# Mutating a minibinder against holo-[acyl-carrier-protein] synthase

The target is holo-[acyl-carrier-protein] synthase from Bacillota.

Target sequence: MYIGTDIIEIQRFEKLTAYESGLCRIFTKQELELTKDLSYAKKLETLAGKFAGKEATVKALGTGFDRNISFKDIEILKNEKGKPILNLHNKAKELSDELAISEYNISISHCSNYAIAMVILT

Starting binder sequence: SRAALVQAFKNFIIRQDAEAVDDLVPDHELEVEVELDDEDENLLRATGTVTTENGEYEKTYELYMDAGGSPDVLTAAAEFAVEAEEALQ

Structure prediction before any mutation:
């Protein structure tokens, strides 16, 4: 069982929205598409939560950037009930397989100032 | 190895600064130096210098490379690039 948590201050995260290519380096097109109809404040909270989820996943995997894992390799979408769903791709998926991980569990919460995520990989 | 992990994290910091500045500051030269703190083995200190025809902007900031430090890297790179753009208008 692998566990990771992360918290991010949304105002600091907001600076990443200053340029679109920064968002495109972090988020997949599908992740960004899910936010297209949200108000600015809700979009910011949602993306900050996903960012915290990506960081929590890197912590749970334990090796992060020395395996050339990109933030886009950690994708967080939603099921039909709005529950976050964690998908791993490329190098993140390869490491997950090496660790014999078969289940990805994620929970995200936020208020106006902070977003927090918890990831459990089993 | 620990040395390889430290170097990978330094390279990550440098790459993020370069990508953020490339997006926001036209016609620049960029220098980034990253050093590990003498006493805290998880603390890195980055000094970025952006130079354009309008001047030079320099900032030093601290980053922790233990598990989960990378959100601050992306945010710090964005802050540095925005500040450089504003300073060098």
């Amino acid at each position: 069982m692998y566990i990771g948590t992360d918290i991010i201050e949304i105002q600091r995260f907001e600076k990443l929205t200053a340029y679109e290519s920064g968002l495109c380096r972090i988020f997949t097109k599908q992740e960004l598409e899910l936010t297209k109809d949200l108000s600015y404040a809700k979009k910011l909270e949602t993306l900050a939560g996903k960012f915290a989820g990506k960081e929590a996943t890197v912590k749970a995997l334990g090796t992060g950037f020395d395996r050339n894992i990109s933030f886009k390799d950690i994708e967080i979408l939603k099921n039909e009930k709005g529950k976050p769903i964690l998908n791993l791709h490329n190098k993140a998926k390869e490491l997950s397989d090496e660790l014999a991980i078969s289940e990805y569990n994620i929970s995200i919460s936020h208020c106006s100032n902070y977003a927090i995520a918890m990831v459990i990989l089993t | 190895s620990r040395a390889a992990l430290v170097q990978a994290f330094k390279n990550f910091i440098i790459r993020q600064d370069a990508e953020a500045v490339d997006d926001l500051v036209p016609d620049h030269e960029l220098e980034v130096e990253v050093e590990l703190d003498d006493e805290d083995e998880n603390l890195l200190r980055a000094t970025g210098t952006v130079t354009t025809e309008n001047g030079e902007y320099e900032k030093t900031y601290e980053l922790y490379m233990d598990a989960g430090g990378s959100p601050d890297v992306l945010t710090a790179a964005a802050e540095f690039a925005v500040e450089a753009e504003e300073a060098l208008q």

Every structure and binding effect described here is computed, and none has been measured.

## 1. Variant A76P/A78F/E79D

A76P/A78F/E79D scores below the starting design, which remains the running best. In the starting binder's second helix, Ala78 rests against target Leu16, Glu79 forms a salt bridge with target Arg12, and Ala76 grazes that arginine. The variant cannot be placed reliably, so its contacts are unknown. A proline within a helix, a bulkier ring and a shorter acid are all possible liabilities.

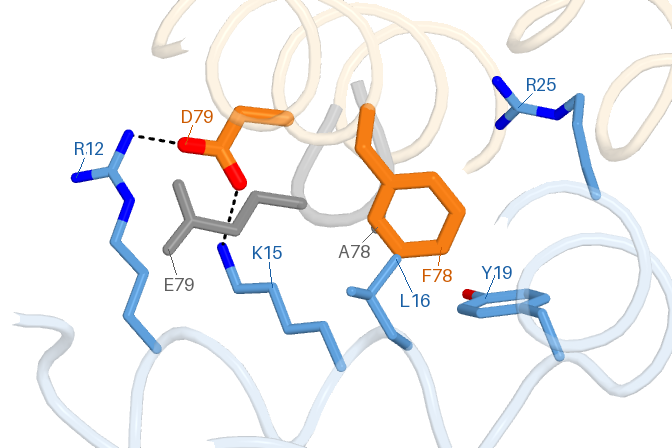
A78F and E79D near target Arg12, Lys15, Leu16, Tyr19 and Arg25, with old side chains gray, new ones orange and target residues blue. Each close-up shows one of several predicted models, with close polar atoms joined by dashes; a bond that most other predictions lack is treated as absent in the text.

## 2. Variant E19Q/D72E/E79D

E19Q/D72E/E79D is predicted to destabilize the complex. In the running best, binder Glu19 on the first helix pairs with target Arg25, while binder Asp72 and Glu79 pair with target Arg12. The variant has no dependable binding geometry. Neutralizing one acid and changing the reach of the others may upset these salt bridges.

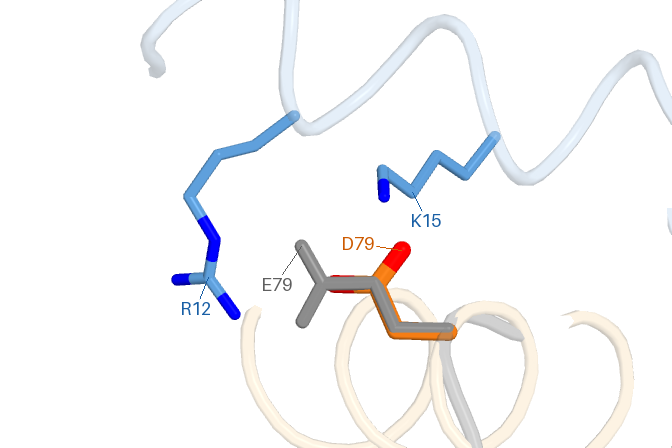
E79D beside target Arg12 and Lys15, with the variant overlaid on the earlier design's pose.

## 3. Variant D17F/E85K

D17F/E85K scores far above the running best and takes its place. Neither position, one on each helix, holds a lasting contact with the target before or after. The binder nevertheless settles differently: its Arg15, Gly68 and Thr75 gain hydrogen bonds to target Ile69, Arg12 and Leu16, respectively. Binder Pro71 leaves target Glu55, and binder Glu79 loses its salt bridge. The effect appears indirect, perhaps through reduced negative charge, and cannot be assigned to either mutation.

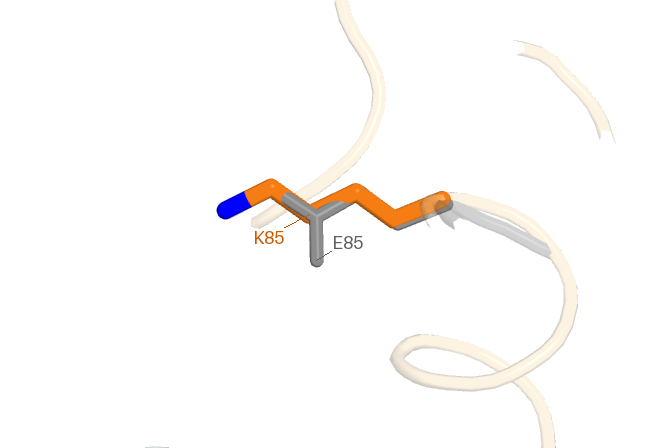
E85K, with the old binder overlaid on the new pose and no target residue near enough to draw.

## 4. Variant R15Q/G68D/T75E

A large destabilization is predicted for R15Q/G68D/T75E. It alters the binder residues that just gained hydrogen bonds, including Arg15, which reaches target Ser70 and the backbone of target Phe65 and Ile69. No trustworthy pose emerges. Glutamine may be too short to replace arginine, and aspartate may restrict the loop at binder Gly68.

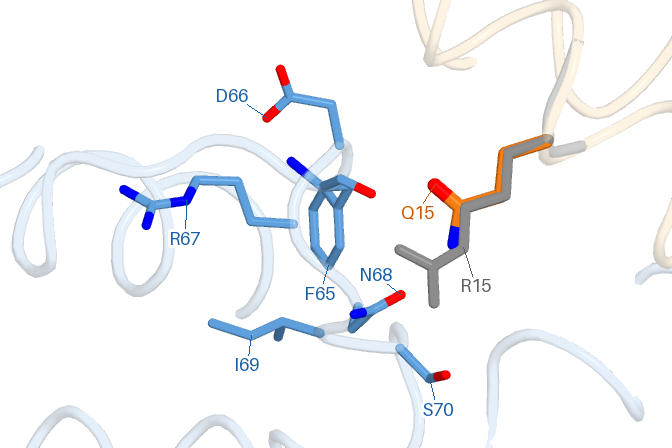
R15Q beside target Phe65 through Ser70, with the variant superimposed on the earlier design's pose.

## 5. Variant E19P/G68K/E79K

E19P/G68K/E79K scores far below the running best. Beforehand, binder Glu19 pairs with target Arg25, the backbone of binder Gly68 bonds to target Arg12, and binder Glu79 bonds to target Tyr19. The variant's placement is uncertain. Proline could disturb the first helix, and the added lysines may be unwelcome on a surface bearing arginines.

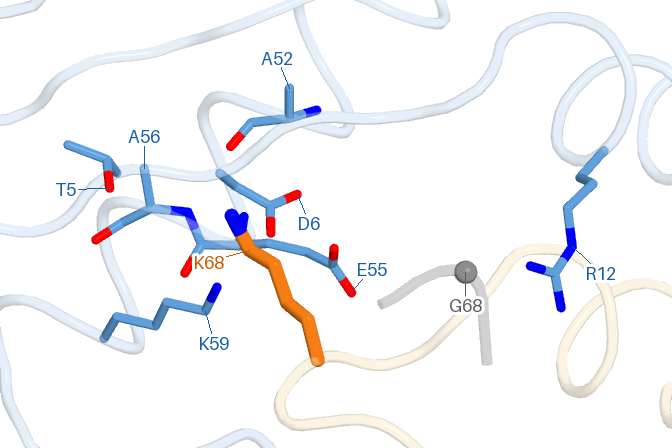
G68K near target Asp6, Arg12, Glu55 and Lys59, with the variant overlaid on the earlier design's pose.

## 6. Variant R15F/S70K

R15F/S70K is predicted to destabilize the complex severely. Binder Ser70 normally lies against target Phe51 and hydrogen bonds to target Glu55. The variant yields no reliable arrangement. Lysine could complement that glutamate but may be too long for the space, and phenylalanine cannot donate the hydrogen bonds of binder Arg15.

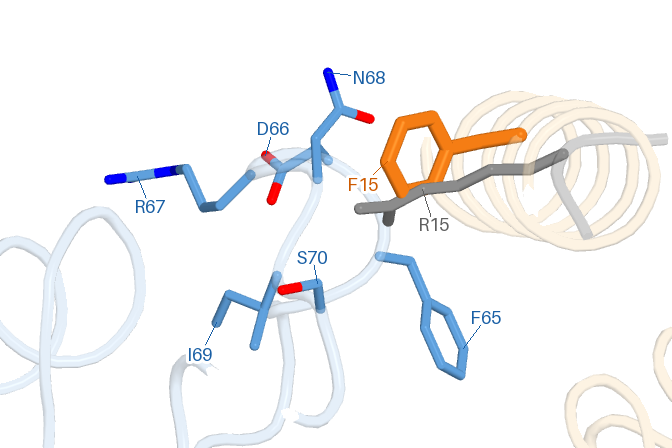
R15F alongside target Phe65 through Ser70.

## 7. Variant A8I/F12E/A20G

With A8I/F12E/A20G, the design scores far below the running best. On the original first helix, Phe12 nestles against target Phe65 and Phe71, while Ala8 and Ala20 only brush target Asp66 and Arg25. The variant's pose is unresolved. Placing a charge against aromatic rings is a likely cost, and glycine may also loosen the helix.

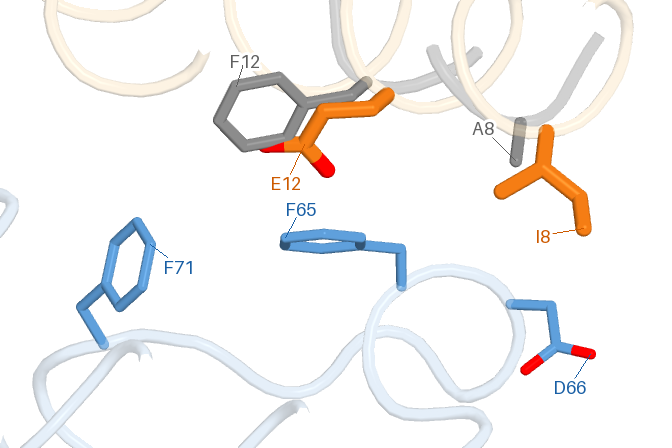
F12E and A8I near target Phe65, Asp66 and Phe71.

## 8. Variant R15M/D66N/S70T

R15M/D66N/S70T is predicted to destabilize the complex. Binder Met15 merely grazes target Phe65, giving up the arginine's hydrogen bonds. In the binder's loop, Asn66 loses the salt bridge that aspartate makes with target Arg12. Binder Thr70 still touches target Phe51 and Glu55, but no longer bonds to the glutamate. Some packing is gained elsewhere and some lost, apparently without compensating for these polar interactions.

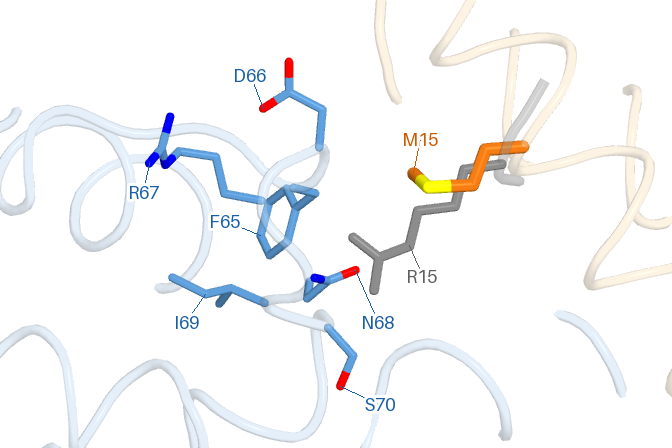
R15M next to target Phe65 through Ser70.

## 9. Variant P71L

P71L is predicted to stabilize the complex and becomes the running best. Near the start of the binder's second helix, Pro71 rests only on target Phe51. Leucine keeps that contact and extends to target Arg12, Phe13 and Leu16. Filling this largely hydrophobic pocket probably explains the gain, which comes even though binder Arg15 and Gly68 lose their bonds to target Ile69 and Arg12, and binder Leu74 leaves target Leu16.

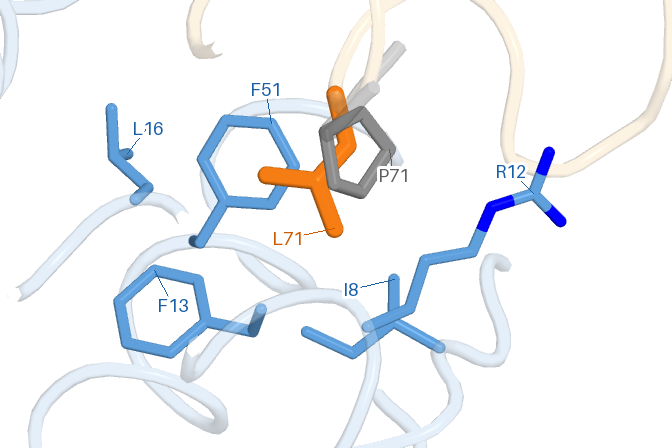
P71L among target Ile8, Arg12, Phe13, Leu16 and Phe51.

## 10. Variant F12I/G68Y/D72Y

F12I/G68Y/D72Y scores far below the new running best, and its position on the target is indeterminate. The mutations remove the binder ring that meets target Phe65 and Phe71, enlarge a loop glycine lying close to target Arg12, and eliminate binder Asp72's salt bridge to that arginine. Any of these could contribute.

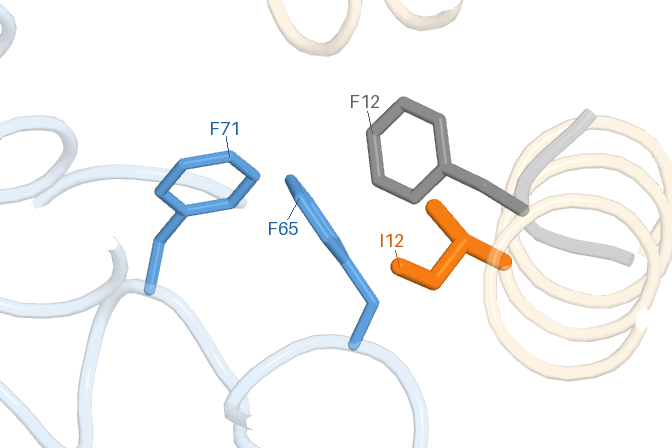
F12I beside target Phe65 and Phe71.

## 11. Variant L71V/A78V

The prediction for L71V/A78V is a destabilized complex. Binder Val71 retains target Arg12, Phe13 and Phe51 but falls short of target Leu16, which binder Leu74 now touches. Binder Val78 keeps alanine's contact with target Tyr19 and adds target Gly22. These additions seem not to repay a less completely filled pocket.

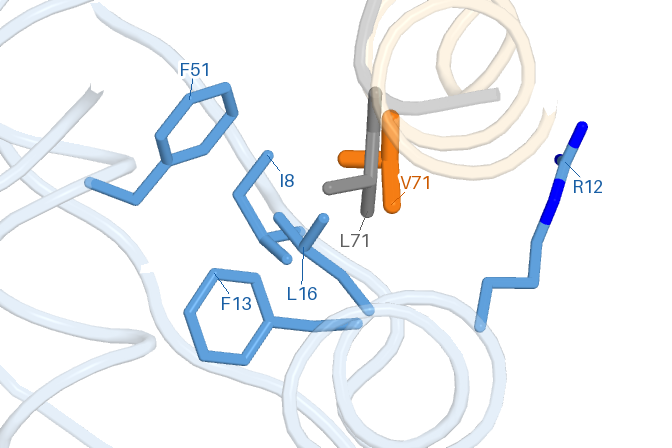
L71V surrounded by target Ile8, Arg12, Phe13, Leu16 and Phe51.

## 12. Variant M65L/G69A/L74A

M65L/G69A/L74A scores above the running best and is carried forward. Leu65 in the binder's loop and Ala69 in its second helix both meet target Phe65, which neither predecessor engages. Binder Ala74 gives up leucine's packing against target Ile26, Phe51 and Phe71, leaving only glancing contacts. Elsewhere, binder Ala8 gains target Phe65 and binder Val82 gains target Tyr19. Better enclosure of target Phe65 may outweigh the lost packing, although no mutation is tested separately.

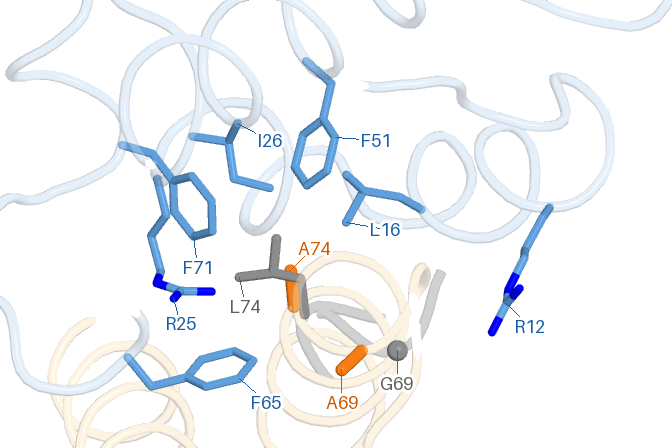
L74A and G69A near target Arg12, Leu16, Arg25, Ile26, Phe51, Phe65 and Phe71.

## 13. Variant F9V/A74Q

F9V/A74Q is predicted to destabilize the complex greatly. Binder Val9 still touches target Phe65, as phenylalanine does, and binder Gln74 gains a hydrogen bond to target Arg25 and contact with target Ile26. However, binder Ala8, Phe12 and Asp23 separate from target Phe65, Phe71 and Arg25, respectively. The new bond seems a poor exchange for a less well seated first helix.

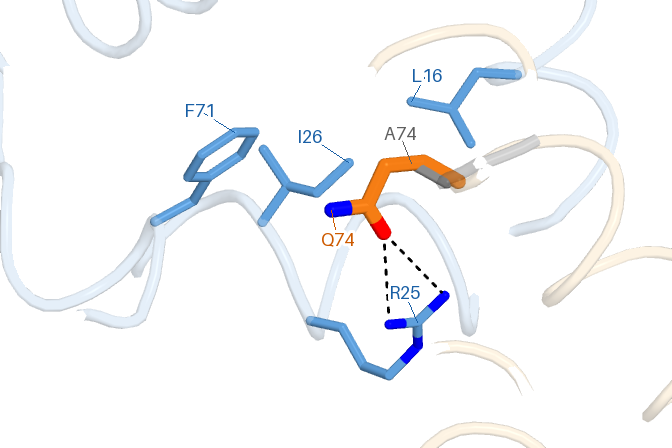
A74Q near target Leu16, Arg25, Ile26 and Phe71.

## 14. Variant F12I/Q16W/L24Q

F12I/Q16W/L24Q scores well below the running best. Binder Phe12 lies against target Phe65, Arg67 and Phe71, whereas isoleucine only skims Phe65. Binder Trp16 reaches both target rings but sacrifices glutamine's hydrogen bond to target Arg25, and binder Gln24 keeps leucine's contact with target Ser21. Binder Ala8 and Phe9 also lose target Phe65. An aromatic one turn along the helix apparently cannot stand in for binder Phe12.

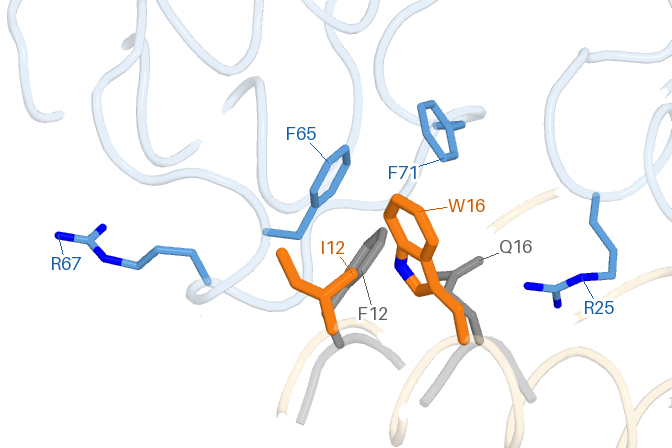
Q16W and F12I beside target Arg25, Phe65, Arg67 and Phe71.

## 15. Variant F12Y/L65Y/L71F

For F12Y/L65Y/L71F, the predicted destabilization is large. Binder Tyr12 keeps only target Phe65, and binder Tyr65 loses leucine's hold on that ring. Binder Phe71 touches target Ile8, Phe13 and Phe51 but misses target Arg12 and Leu16. The binder moves, and its Ala20, Asp23 and Leu24 part from target Arg25 and Ser21. Together, the larger side chains may prevent a close fit.

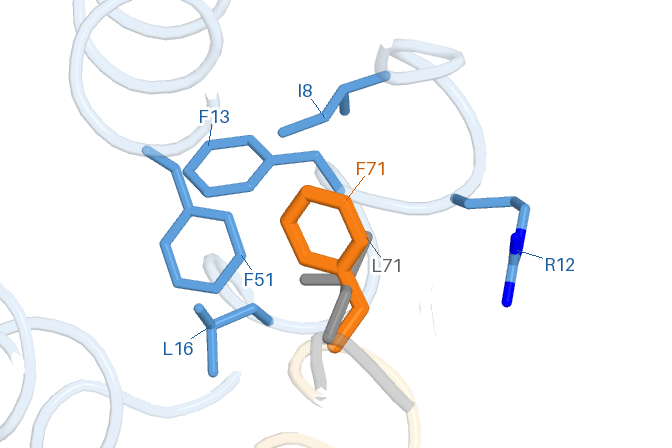
L71F among target Ile8, Arg12, Phe13, Leu16 and Phe51.

## 16. Variant Q16N/L71Y

Q16N/L71Y scores below the running best. Binder Asn16 preserves the hydrogen bond to target Arg25, and binder Tyr71 keeps leucine's partners except target Leu16. Binder Arg15 and Thr75 gain hydrogen bonds to the target backbone, so the contacts explain the result only partly. A flat ring may suit the pocket less well than branched leucine.

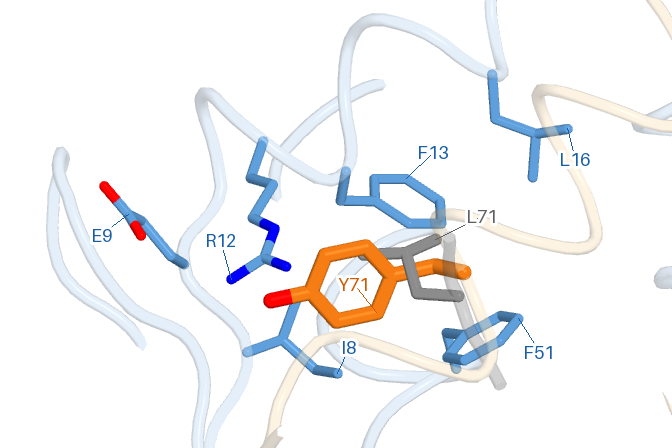
L71Y near target Ile8, Glu9, Arg12, Phe13, Leu16 and Phe51.

## 17. Variant L71V

On its own, L71V is predicted to destabilize the complex. Valine reaches target Arg12, Phe13 and Phe51 but loses target Ile8 and Leu16. Binder Ser70 picks up target Phe51, while binder Ala8 lets go of target Phe65. Both side chains are branched and hydrophobic, so this isolated change suggests that leucine's extra length matters.

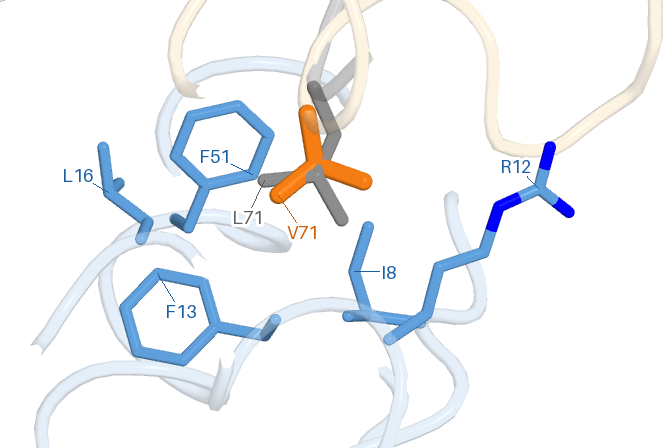
L71V beside target Ile8, Arg12, Phe13, Leu16 and Phe51.

## 18. Variant A8L/F9I/E19D

A8L/F9I/E19D scores far below the running best. Binder Leu8 keeps alanine's contacts with target Phe65 and Asp66, and binder Asp19, like glutamate, only grazes target Arg25. Binder Ile9 loses target Phe65, as do binder Leu65 and Ala69. Redistributing bulk along the first helix probably disrupts the cradle around that target ring.

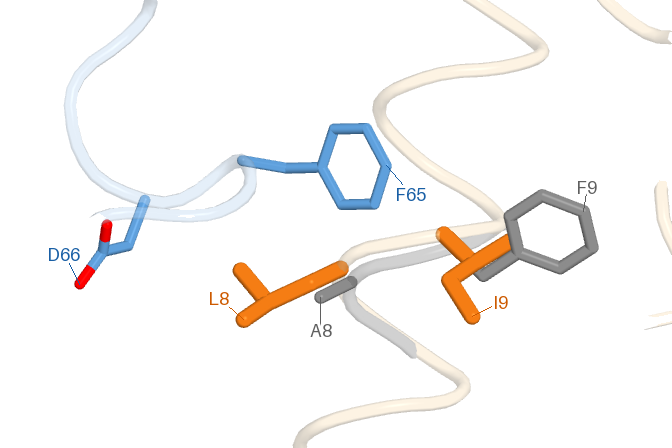
A8L and F9I next to target Phe65 and Asp66.

## 19. Variant Q16L/D23Q/T75I

Q16L/D23Q/T75I is predicted to destabilize the complex substantially. In the running best, binder Gln16 hydrogen bonds to target Arg25, binder Asp23 lies against that arginine, and binder Thr75 touches target Lys15. The variant has no credible docking arrangement. Removing both a hydrogen bond acceptor and a negative charge beside the arginine may be responsible.

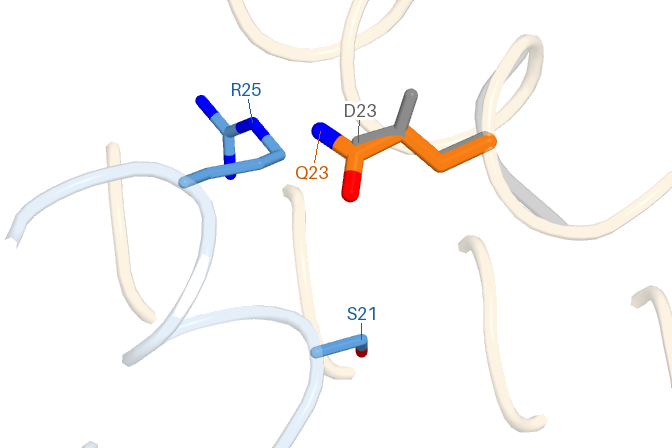
D23Q near target Ser21 and Arg25, with the variant superimposed on the earlier design's pose.

## The final design

The best design overall is variant 12, which carries D17F/M65L/G69A/P71L/L74A/E85K. It scores far above the starting design, and its interface is predicted with confidence.

Final binder sequence: SRAALVQAFKNFIIRQFAEAVDDLVPDHELEVEVELDDEDENLLRATGTVTTENGEYEKTYELYLDAGASLDVATAAAEFAVEAKEALQ

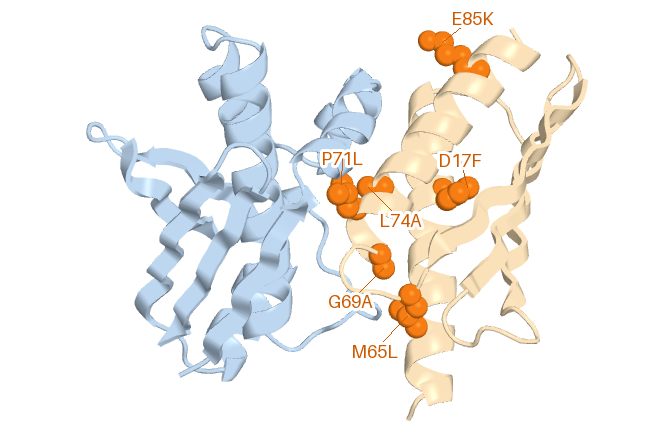
The whole final complex, with the target pale blue, the binder pale orange and side chains that differ from the start as orange spheres.

## What the target wants from a binder

The predictions favor two hydrophobic anchors. One is binder Leu71, in the pocket formed by target Ile8, Arg12, Phe13, Leu16 and Phe51. Leucine outscores proline and valine in single mutations, and none of the alternatives tried, including phenylalanine and tyrosine, reaches target Leu16.

The other is a cradle for target Phe65, built from binder Leu5, Ala8, Phe9, Phe12, Leu65 and Ala69. Phenylalanine appears preferred at binder positions 9 and 12, with the latter also reaching target Arg67 and Phe71. Every variant replacing either scores far lower, though always alongside other mutations.

Around these anchors, the predictions favor complementary polar groups: binder Asp66 and Asp72 for target Arg12, binder Gln16 and Asp23 near target Arg25, and a small hydrogen bond donor, binder Ser70, for target Glu55. Binder Ala78, Glu79 and Val82 cover target Tyr19, and alanine suffices at binder position 74. Binder Arg15 and Gly68 seem worth keeping, since variants replacing them all score lower, although neither is a firm contact in the final model.

The results argue against prolines within the helices, added bulk around the anchors, and trading existing salt bridges or packing for a new contact. They also favor retaining binder Phe17 and Lys85, which together bring a large predicted gain without steadily touching the target.